A nanobody against bacterial 7,8-dihydroneopterin aldolase

The surface this nanobody covers on its target, bacterial 7,8-dihydroneopterin aldolase, combines helices, strands and loops, with greasy side chains lying among polar and charged ones. Every structure and outcome here is a computed prediction, untested by experiment.

Target: MDKILMKGMQFYGYHGVLQEEQILGQPFIIDIELYLPLSGAGINDSIDQTVHYGMVYEDVKAIVETRRFDLIEALAETIATEVLLNYPIVEEIKVQIQKPQAPVKGIFSYMGVEITRKR

Starting nanobody: QVQLQESGGGLVQPGGSLRLSCAASGRTEDAYSASWFRQAPGKEREFVAVAFFINGLTFYADSVQGRFTVSRDDAKNTVYLQMNSLKPEDTAVYYCAILGWESADKLSVYWGQGTQVTVSS

In silico complex, binder last:
Amino acid sequence: MDKILMKGMQFYGYHGVLQEEQILGQPFIIDIELYLPLSGAGINDSIDQTVHYGMVYEDVKAIVETRRFDLIEALAETIATEVLLNYPIVEEIKVQIQKPQAPVKGIFSYMGVEITRKR
Amino acid sequence: QVQLQESGGGLVQPGGSLRLSCAASGRTEDAYSASWFRQAPGKEREFVAVAFFINGLTFYADSVQGRFTVSRDDAKNTVYLQMNSLKPEDTAVYYCAILGWESADKLSVYWGQGTQVTVSS
């Protein structure tokens, strides 16, 4: 199935179980894949037959930057649920959340979650 | 204990520049990050910038991206915030915070007392 890619979106948020995460925050990197047929929009050059990823970006930004969750699993679930609700043409969404500065003492690129949700 | 002393605030014209300093004294356990926050009158404290020490990653609030730069001088145990192209909206008390590891699973946060930045003609 065709998809729209929204990769590497960086936002500053206050999600986490630790008080230090909730007070100081940290960057989160969000990857989204929106699964929907793209042939209609492509053939007709019509924005009405696709999803405006700029609008999805602002919706995701608002969720990540203004809400607070203890678990990034809950953040991912909320993003998936709200995007599917607000964009009926989307049949499936994949959401990946990365915490490159997760408060684990050690050397790593990131900790994260990835979920897939169908309509 | 760790104490943080901010300096470099003041009055500046729109379009001007300031460099804030945050000097740490005392023991700085395995420092993990240094952050800048600001609080304007009648508003909640908001994130400005962060530098993470282990991988050198920096991150900025949208409102300051491209105008502010966070950096550090490890020899002086000091973190800087270079603020360019200042706007009246940047007027606030600026606070630094250092996050450090006390053990493998315990973090500690140290706050400065703040320095006033006023941008006006």

The target presents Glu20 and Leu24 on a helix, Gln10, Tyr12 and Pro27 on strands, and a loop including Gln101 through Lys105. Numbering runs sequentially along each chain, rather than following an antibody scheme. Swaps are always in the binder, and each round is compared with the parent, the best design so far.

Round 1. Problem: Could swapping leucine 57 to threonine and leucine 99 to phenylalanine weaken the predicted interaction? Solution: Unlikely; it should stay similar, so the parent stays. In CDR2, position 57 only grazes target Gln101 either way. In CDR3, Phe99 keeps the leucine's contacts with target Glu20 and Leu24 and adds Pro103. Binder Tyr32 also reaches Pro103, but binder Leu107 leaves Glu20, so gains and losses may cancel.

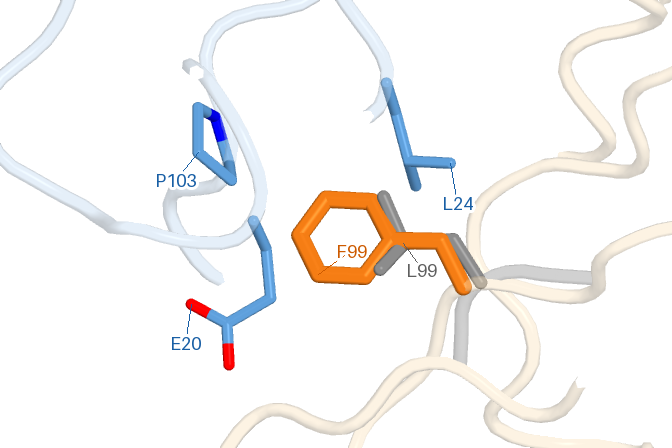
Leucine 99 to phenylalanine, with the old side chain gray, the new one orange, and target Glu20, Leu24 and Pro103 blue. Here and below, any dashes link polar atoms that lie close in one sampled model; the text follows the consensus of the predictions, so the two can differ.

Round 2. Problem: With tyrosine 32 to phenylalanine, phenylalanine 59 to tryptophan, leucine 99 to tyrosine and valine 109 to proline, is the binder predicted to hold on as well as before? Solution: No, far less well, and the swaps are dropped. No reliable binding arrangement emerges, so there are no new contacts to read. Phe32 lacks the hydroxyl that can bond to the target backbone at Gln101 and Ala102, and proline could distort CDR3, but neither suspect is tested alone.

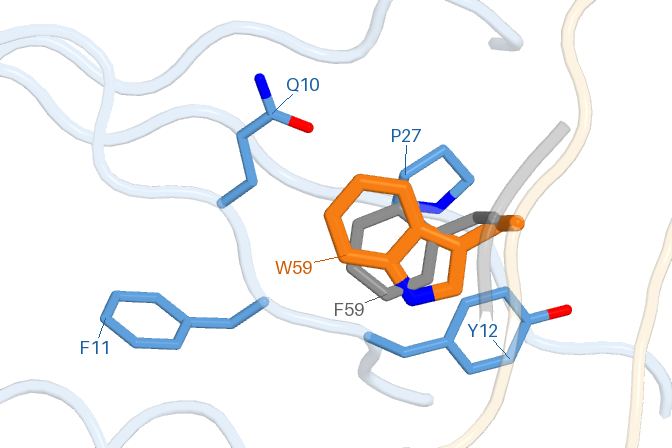
Phenylalanine 59 to tryptophan, with target Gln10, Phe11, Tyr12 and Pro27.

Round 3. Problem: Swapping tyrosine 32 to aspartate and serine 35 to tyrosine makes a better binder. Agree or disagree? Solution: Agree; it is predicted to bind better and becomes the parent. Both positions are in CDR1. Asp32 gives up the tyrosine's backbone hydrogen bonds and only brushes target Gln101. Tyr35 rests against target Leu24, where serine had no lasting contact. Covering that greasy side chain may outweigh the loss, though the swaps cannot be credited separately.

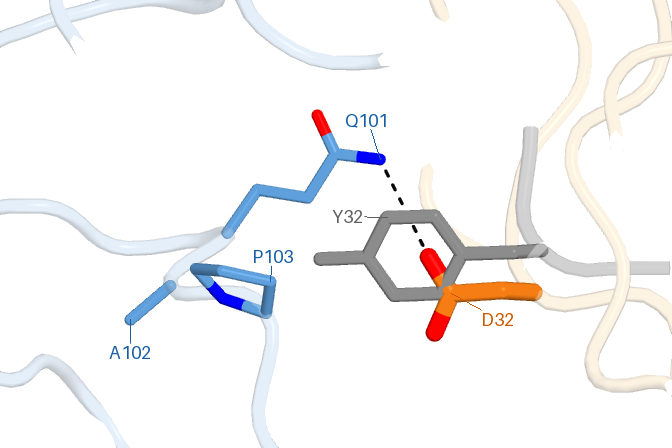
Tyrosine 32 to aspartate, with target Gln101, Ala102 and Pro103.

Round 4. Problem: Could aspartate 32 to phenylalanine, tyrosine 35 to phenylalanine, phenylalanine 59 to leucine and tryptophan 101 to glutamine weaken the interaction? Solution: Yes, the prediction is weaker, so we keep the parent. Binder Gln101 loses the tryptophan's broad contact with target Pro103, Val104 and Lys105, although Phe32 picks up the latter two. Phe35 still meets target Leu24, and Leu59 trades target Gln10 for Tyr12. Binder Asp62 also loses its salt bridge to target Lys61, leaving several possible causes.

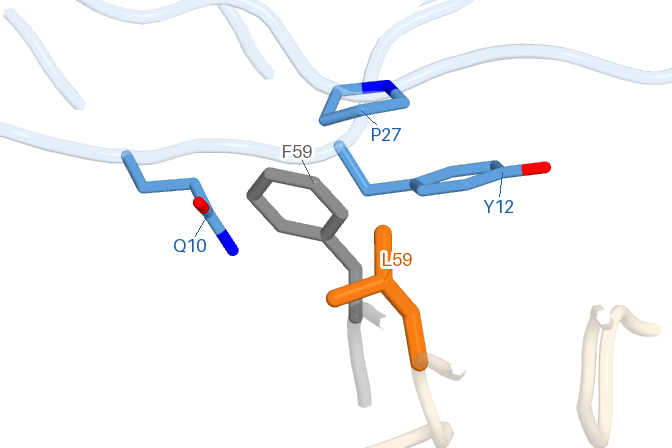
Phenylalanine 59 to leucine, with target Gln10, Tyr12 and Pro27.

Round 5. Problem: After alanine 104 to glycine and serine 108 to valine, does the binder still hold on as well? Solution: Yes, about as well in the prediction, and the parent is unchanged. Gly104 turns a glancing contact with target Lys105 into a backbone hydrogen bond, while Val108 loses the serine's faint touch on target Glu20. Both CDR3 positions seem peripheral.

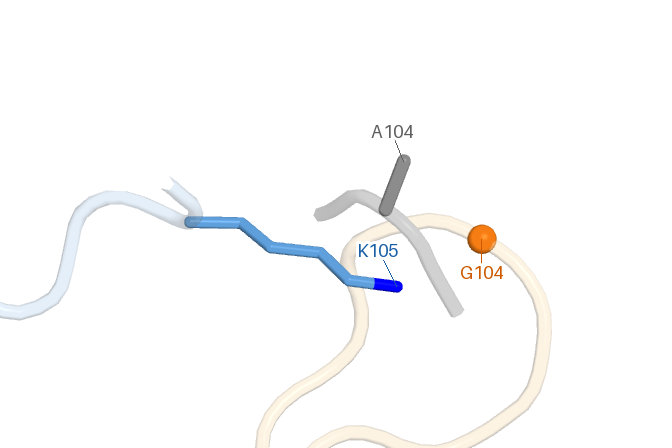
Alanine 104 to glycine, with target Lys105.

Round 6. Problem: Swapping aspartate 30 to glutamate improves on the parent. Agree or disagree? Solution: Disagree; predicted binding is about equal, and the swap is left behind. Either acid in CDR1 forms a salt bridge with target Lys105, whose flexible side chain can presumably accommodate both lengths. A new contact between binder Leu107 and target Pro103 brings no evident benefit.

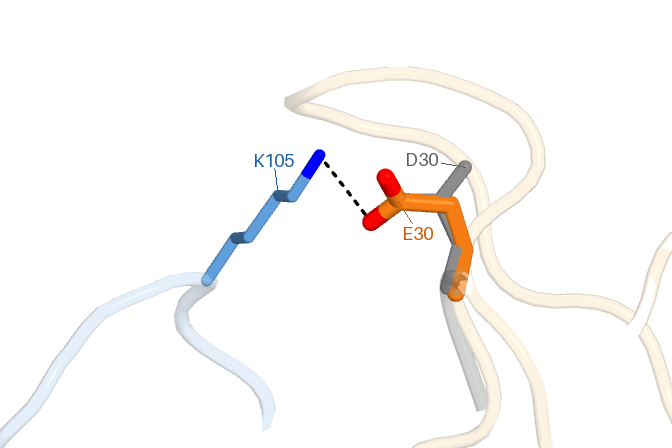
Aspartate 30 to glutamate, with target Lys105.

Round 7. Problem: Could serine 103 to alanine weaken the interaction? Solution: Unlikely; modelled binding stays similar, and the parent stands. This CDR3 residue hardly reaches target Lys105 in either form, so its hydroxyl probably contributes little.

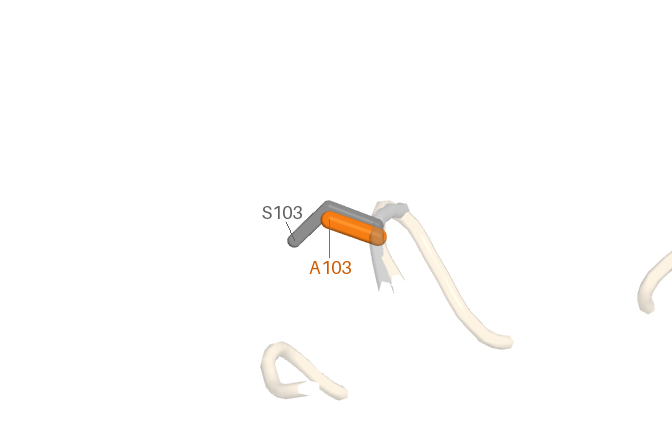
Serine 103 to alanine, with no target residue near enough to draw.

Round 8. Problem: Does the phenylalanine 52 to isoleucine variant hold on as well as before? Solution: Yes, and it is predicted to do even better, so Ile52 is carried forward. Both side chains lie against target Pro27 and Gln101. What changes is the rest of CDR2: binder Asn55 now hydrogen-bonds to the backbone of target Pro100 and Ser109, and binder Leu57 meets Pro100. The gain may come from the loop settling differently.

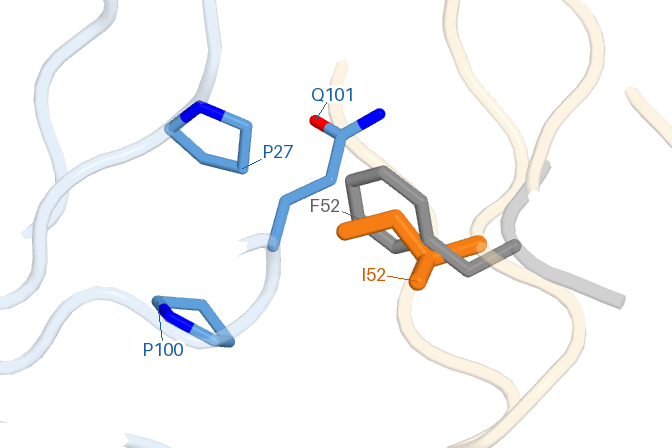
Phenylalanine 52 to isoleucine, with target Pro27, Pro100 and Gln101.

Round 9. Problem: Aspartate 32 to histidine, isoleucine 54 to methionine, leucine 99 to phenylalanine and serine 108 to glutamine together make a better binder. Agree or disagree? Solution: Disagree; predicted binding is worse, and none is kept. His32 makes fuller contact with target Gln101, and Phe99 retains target Glu20 and Leu24. However, Met54 keeps only Ile107 of the target's Ile107 and Phe108 pair, and Gln108 loses touch with the target. Binder Ile52 shifts from target Pro27 to Pro100, and binder Leu107 leaves Glu20. These scattered losses may add up.

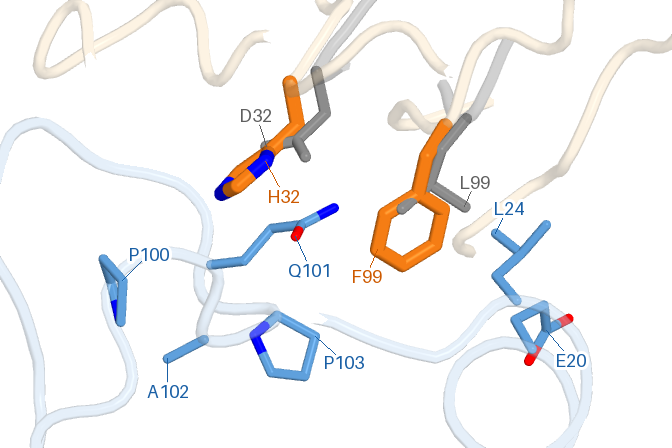
Leucine 99 to phenylalanine and aspartate 32 to histidine, with target Glu20, Leu24 and Pro100 through Pro103.

Round 10. Problem: Could isoleucine 52 to tyrosine weaken the interaction? Solution: Unlikely; it is expected to stay similar, and Ile52 remains. Tyr52 covers the same target Pro27 and Gln101, so a ring can fit here. Binder Ser33 and Tyr35 lose hydrogen bonds to target Gln101, and Tyr35 loses its bond to the target's Gly25 backbone. The contacts do not explain why this costs so little.

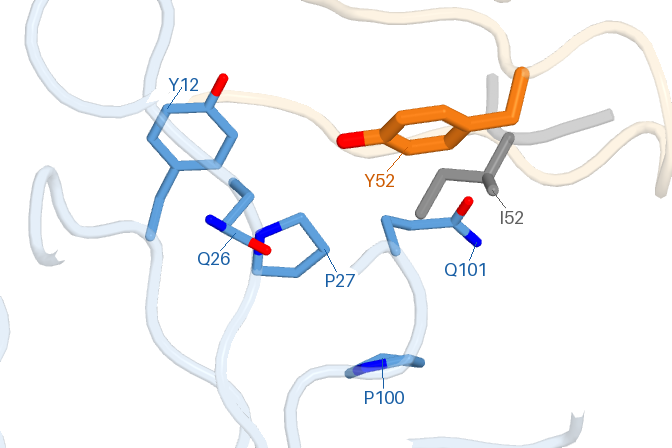
Isoleucine 52 to tyrosine, with target Tyr12, Gln26, Pro27, Pro100 and Gln101.

Round 11. Problem: Does the tyrosine 35 to histidine variant hold on as well as before? Solution: Yes, just about as well by prediction, so Tyr35 stays. Histidine keeps the packing on target Leu24 and the hydrogen bond to Gln101, while exchanging the Gly25 backbone bond for one to target Tyr12. Binder Phe59 also reaches target Ile29. Either polar ring appears to suit this mixed patch.

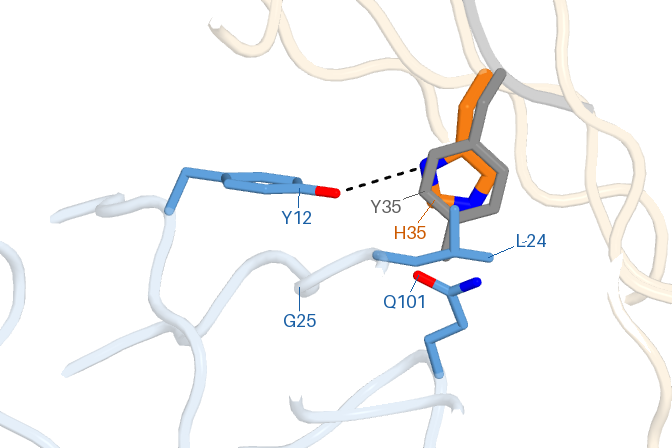
Tyrosine 35 to histidine, with target Tyr12, Leu24, Gly25 and Gln101.

Round 12. Problem: Isoleucine 52 to tyrosine, asparagine 55 to aspartate, leucine 57 to phenylalanine and valine 109 to isoleucine together improve on the parent. Agree or disagree? Solution: Agree; computed binding is better, and all four enter the new parent. Phe57 joins Tyr52 on target Pro27 and Gln101, whereas leucine touched Pro100. Asp55 bonds to target Gln101 in place of the asparagine's backbone partners. The larger Ile109 adds target Ile23 to Glu20 and Leu24. The hydrogen bonds lost in round 10 disappear again. Since Tyr52 alone was neutral, the gain probably needs some of the other swaps.

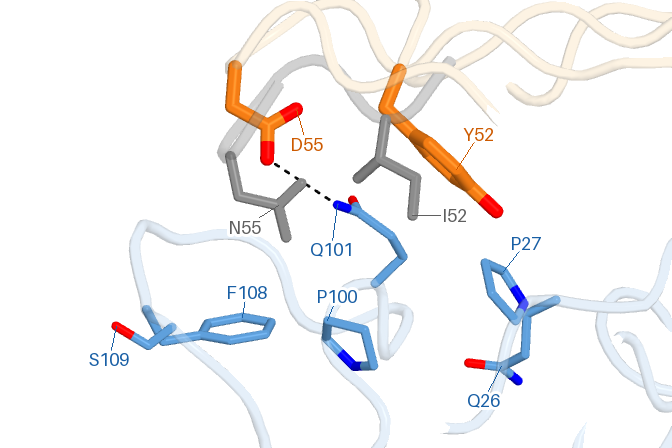
Isoleucine 52 to tyrosine and asparagine 55 to aspartate, with target Pro27, Pro100, Gln101 and Ser109 among the residues drawn.

Round 13. Problem: Could tyrosine 35 to glutamine and phenylalanine 57 to histidine weaken the interaction? Solution: Yes, it likely weakens in the model, and both are discarded. Gln35 still meets target Leu24, but His57 leaves target Pro27 and only skims Gln101. Proline packs well against nonpolar rings, so losing the phenylalanine is a plausible cause, although Gln35 may share the blame.

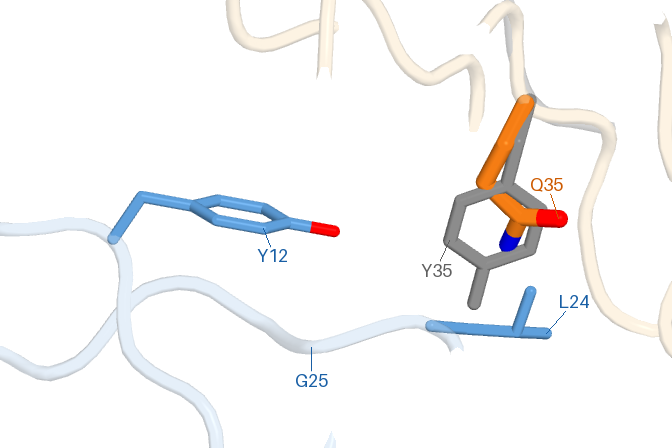
Tyrosine 35 to glutamine, with target Tyr12, Leu24 and Gly25.

Round 14. Problem: With tyrosine 52 to glutamine, isoleucine 54 to valine, phenylalanine 59 to tyrosine and serine 108 to alanine, does the binder hold on as well? Solution: No, it is predicted to hold less well, and the parent survives. Tyr59 adds target Phe11 and a hydrogen bond to the Gln10 backbone, while Val54 and Ala108 keep their predecessors' contacts. But Gln52 loses target Pro27, and binder Asp55 loses its bond to target Gln101. Those losses may outweigh the additions.

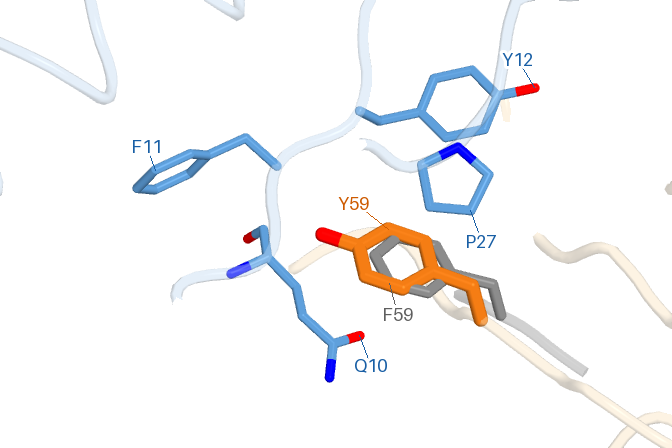
Phenylalanine 59 to tyrosine, with target Gln10, Phe11, Tyr12 and Pro27.

Round 15. Problem: Tryptophan 101 to methionine makes a better binder. Agree or disagree? Solution: Disagree; the two are predicted to be about equal, so tryptophan stays. Methionine covers the same target Pro103, Val104 and Lys105 and adds a backbone hydrogen bond to Lys105. A sizeable greasy side chain seems sufficient here, even without a ring.

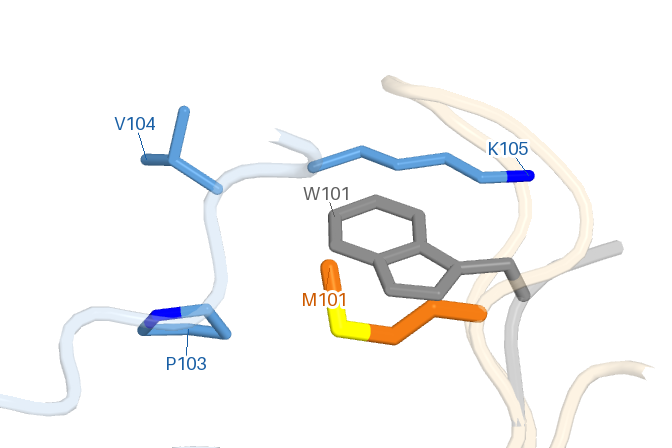
Tryptophan 101 to methionine, with target Pro103, Val104 and Lys105.

Round 16. Problem: Could tyrosine 52 to lysine weaken the interaction? Solution: Yes, weaker binding is predicted, and Tyr52 is retained. Lysine bonds to the backbone of target Pro100 but abandons the packing on Pro27 and Gln101. Binder Phe57 gains Pro100, while Asp55 loses its bond to Gln101. This lone swap suggests that a hydrogen bond cannot replace hydrophobic cover at position 52.

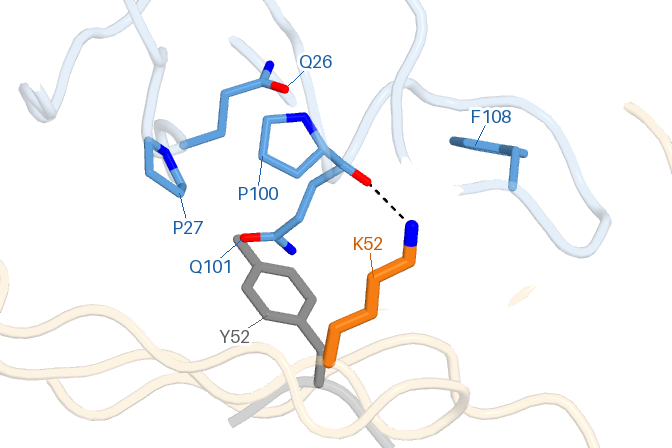
Tyrosine 52 to lysine, with target Gln26, Pro27, Pro100, Gln101 and Phe108.

Round 17. Problem: After aspartate 55 to tyrosine and leucine 107 to arginine, does the binder hold on as well? Solution: No, less well in the prediction, so neither is adopted. Tyr55 trades the bond to target Gln101 for packing on target Ile107 and Phe108 and a bond to the Phe108 backbone. Arg107 keeps the leucine's contact with target Glu20, adds a salt bridge to it, and reaches Pro103. These richer contacts do not explain the decline.

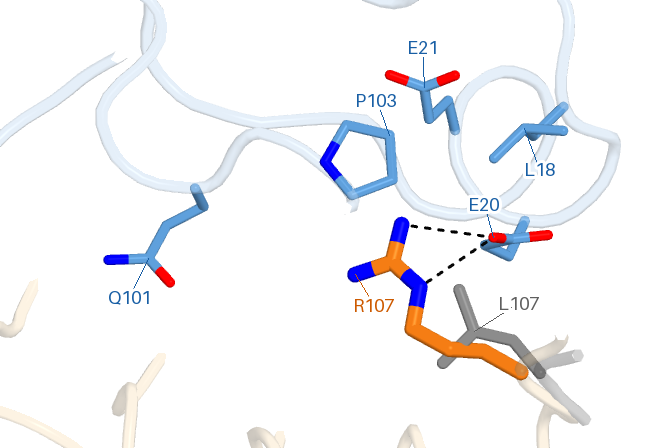
Leucine 107 to arginine, with target Leu18, Glu20, Glu21, Gln101 and Pro103.

The best design is the one from round 12, which also carries Asp32 and Tyr35 from round 3. It is predicted to bind far better than the starting nanobody, with a confidently modelled interface.

Final nanobody: QVQLQESGGGLVQPGGSLRLSCAASGRTEDADSAYWFRQAPGKEREFVAVAYFIDGFTFYADSVQGRFTVSRDDAKNTVYLQMNSLKPEDTAVYYCAILGWESADKLSIYWGQGTQVTVSS

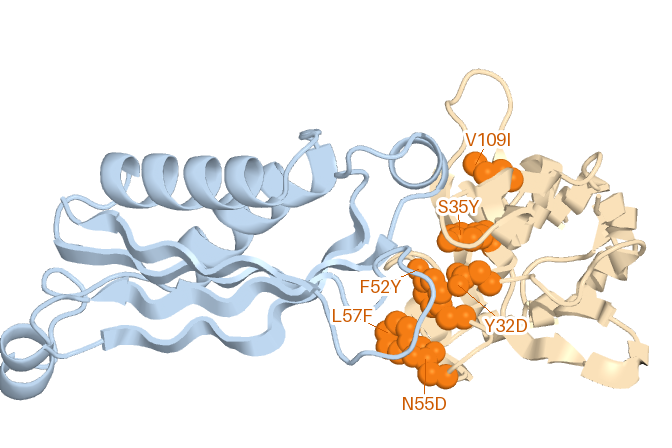
The whole final complex, with the target pale blue, the binder pale orange, and side chains that differ from the start as orange spheres.

What does this target want? The predictions favor hydrophobic cover on its helix, where binder Tyr35, Phe37, Leu99, Ile109 and Trp111 surround target Leu24. Histidine can also serve at position 35. Over target Pro27 and Gln101, they favor isoleucine or tyrosine at binder position 52, and the best design pairs Tyr52 with Phe57 and a hydrogen bond from Asp55. Binder Phe47 and Phe59 supply rings against target Tyr12, and binder position 101 suits tryptophan or methionine along target Pro103 to Lys105. Binder Asp62 pairs with target Lys61, despite the like charge of nearby Glu65.

The predictions argue against lysine at binder position 52. Glutamine at 35, 52 or 101, histidine at 57 and proline at 109 deserve caution, though each appears only alongside other swaps. Small changes at positions 30, 103, 104 and 108 offer little, and an added hydrogen bond or salt bridge is no guarantee of better predicted binding.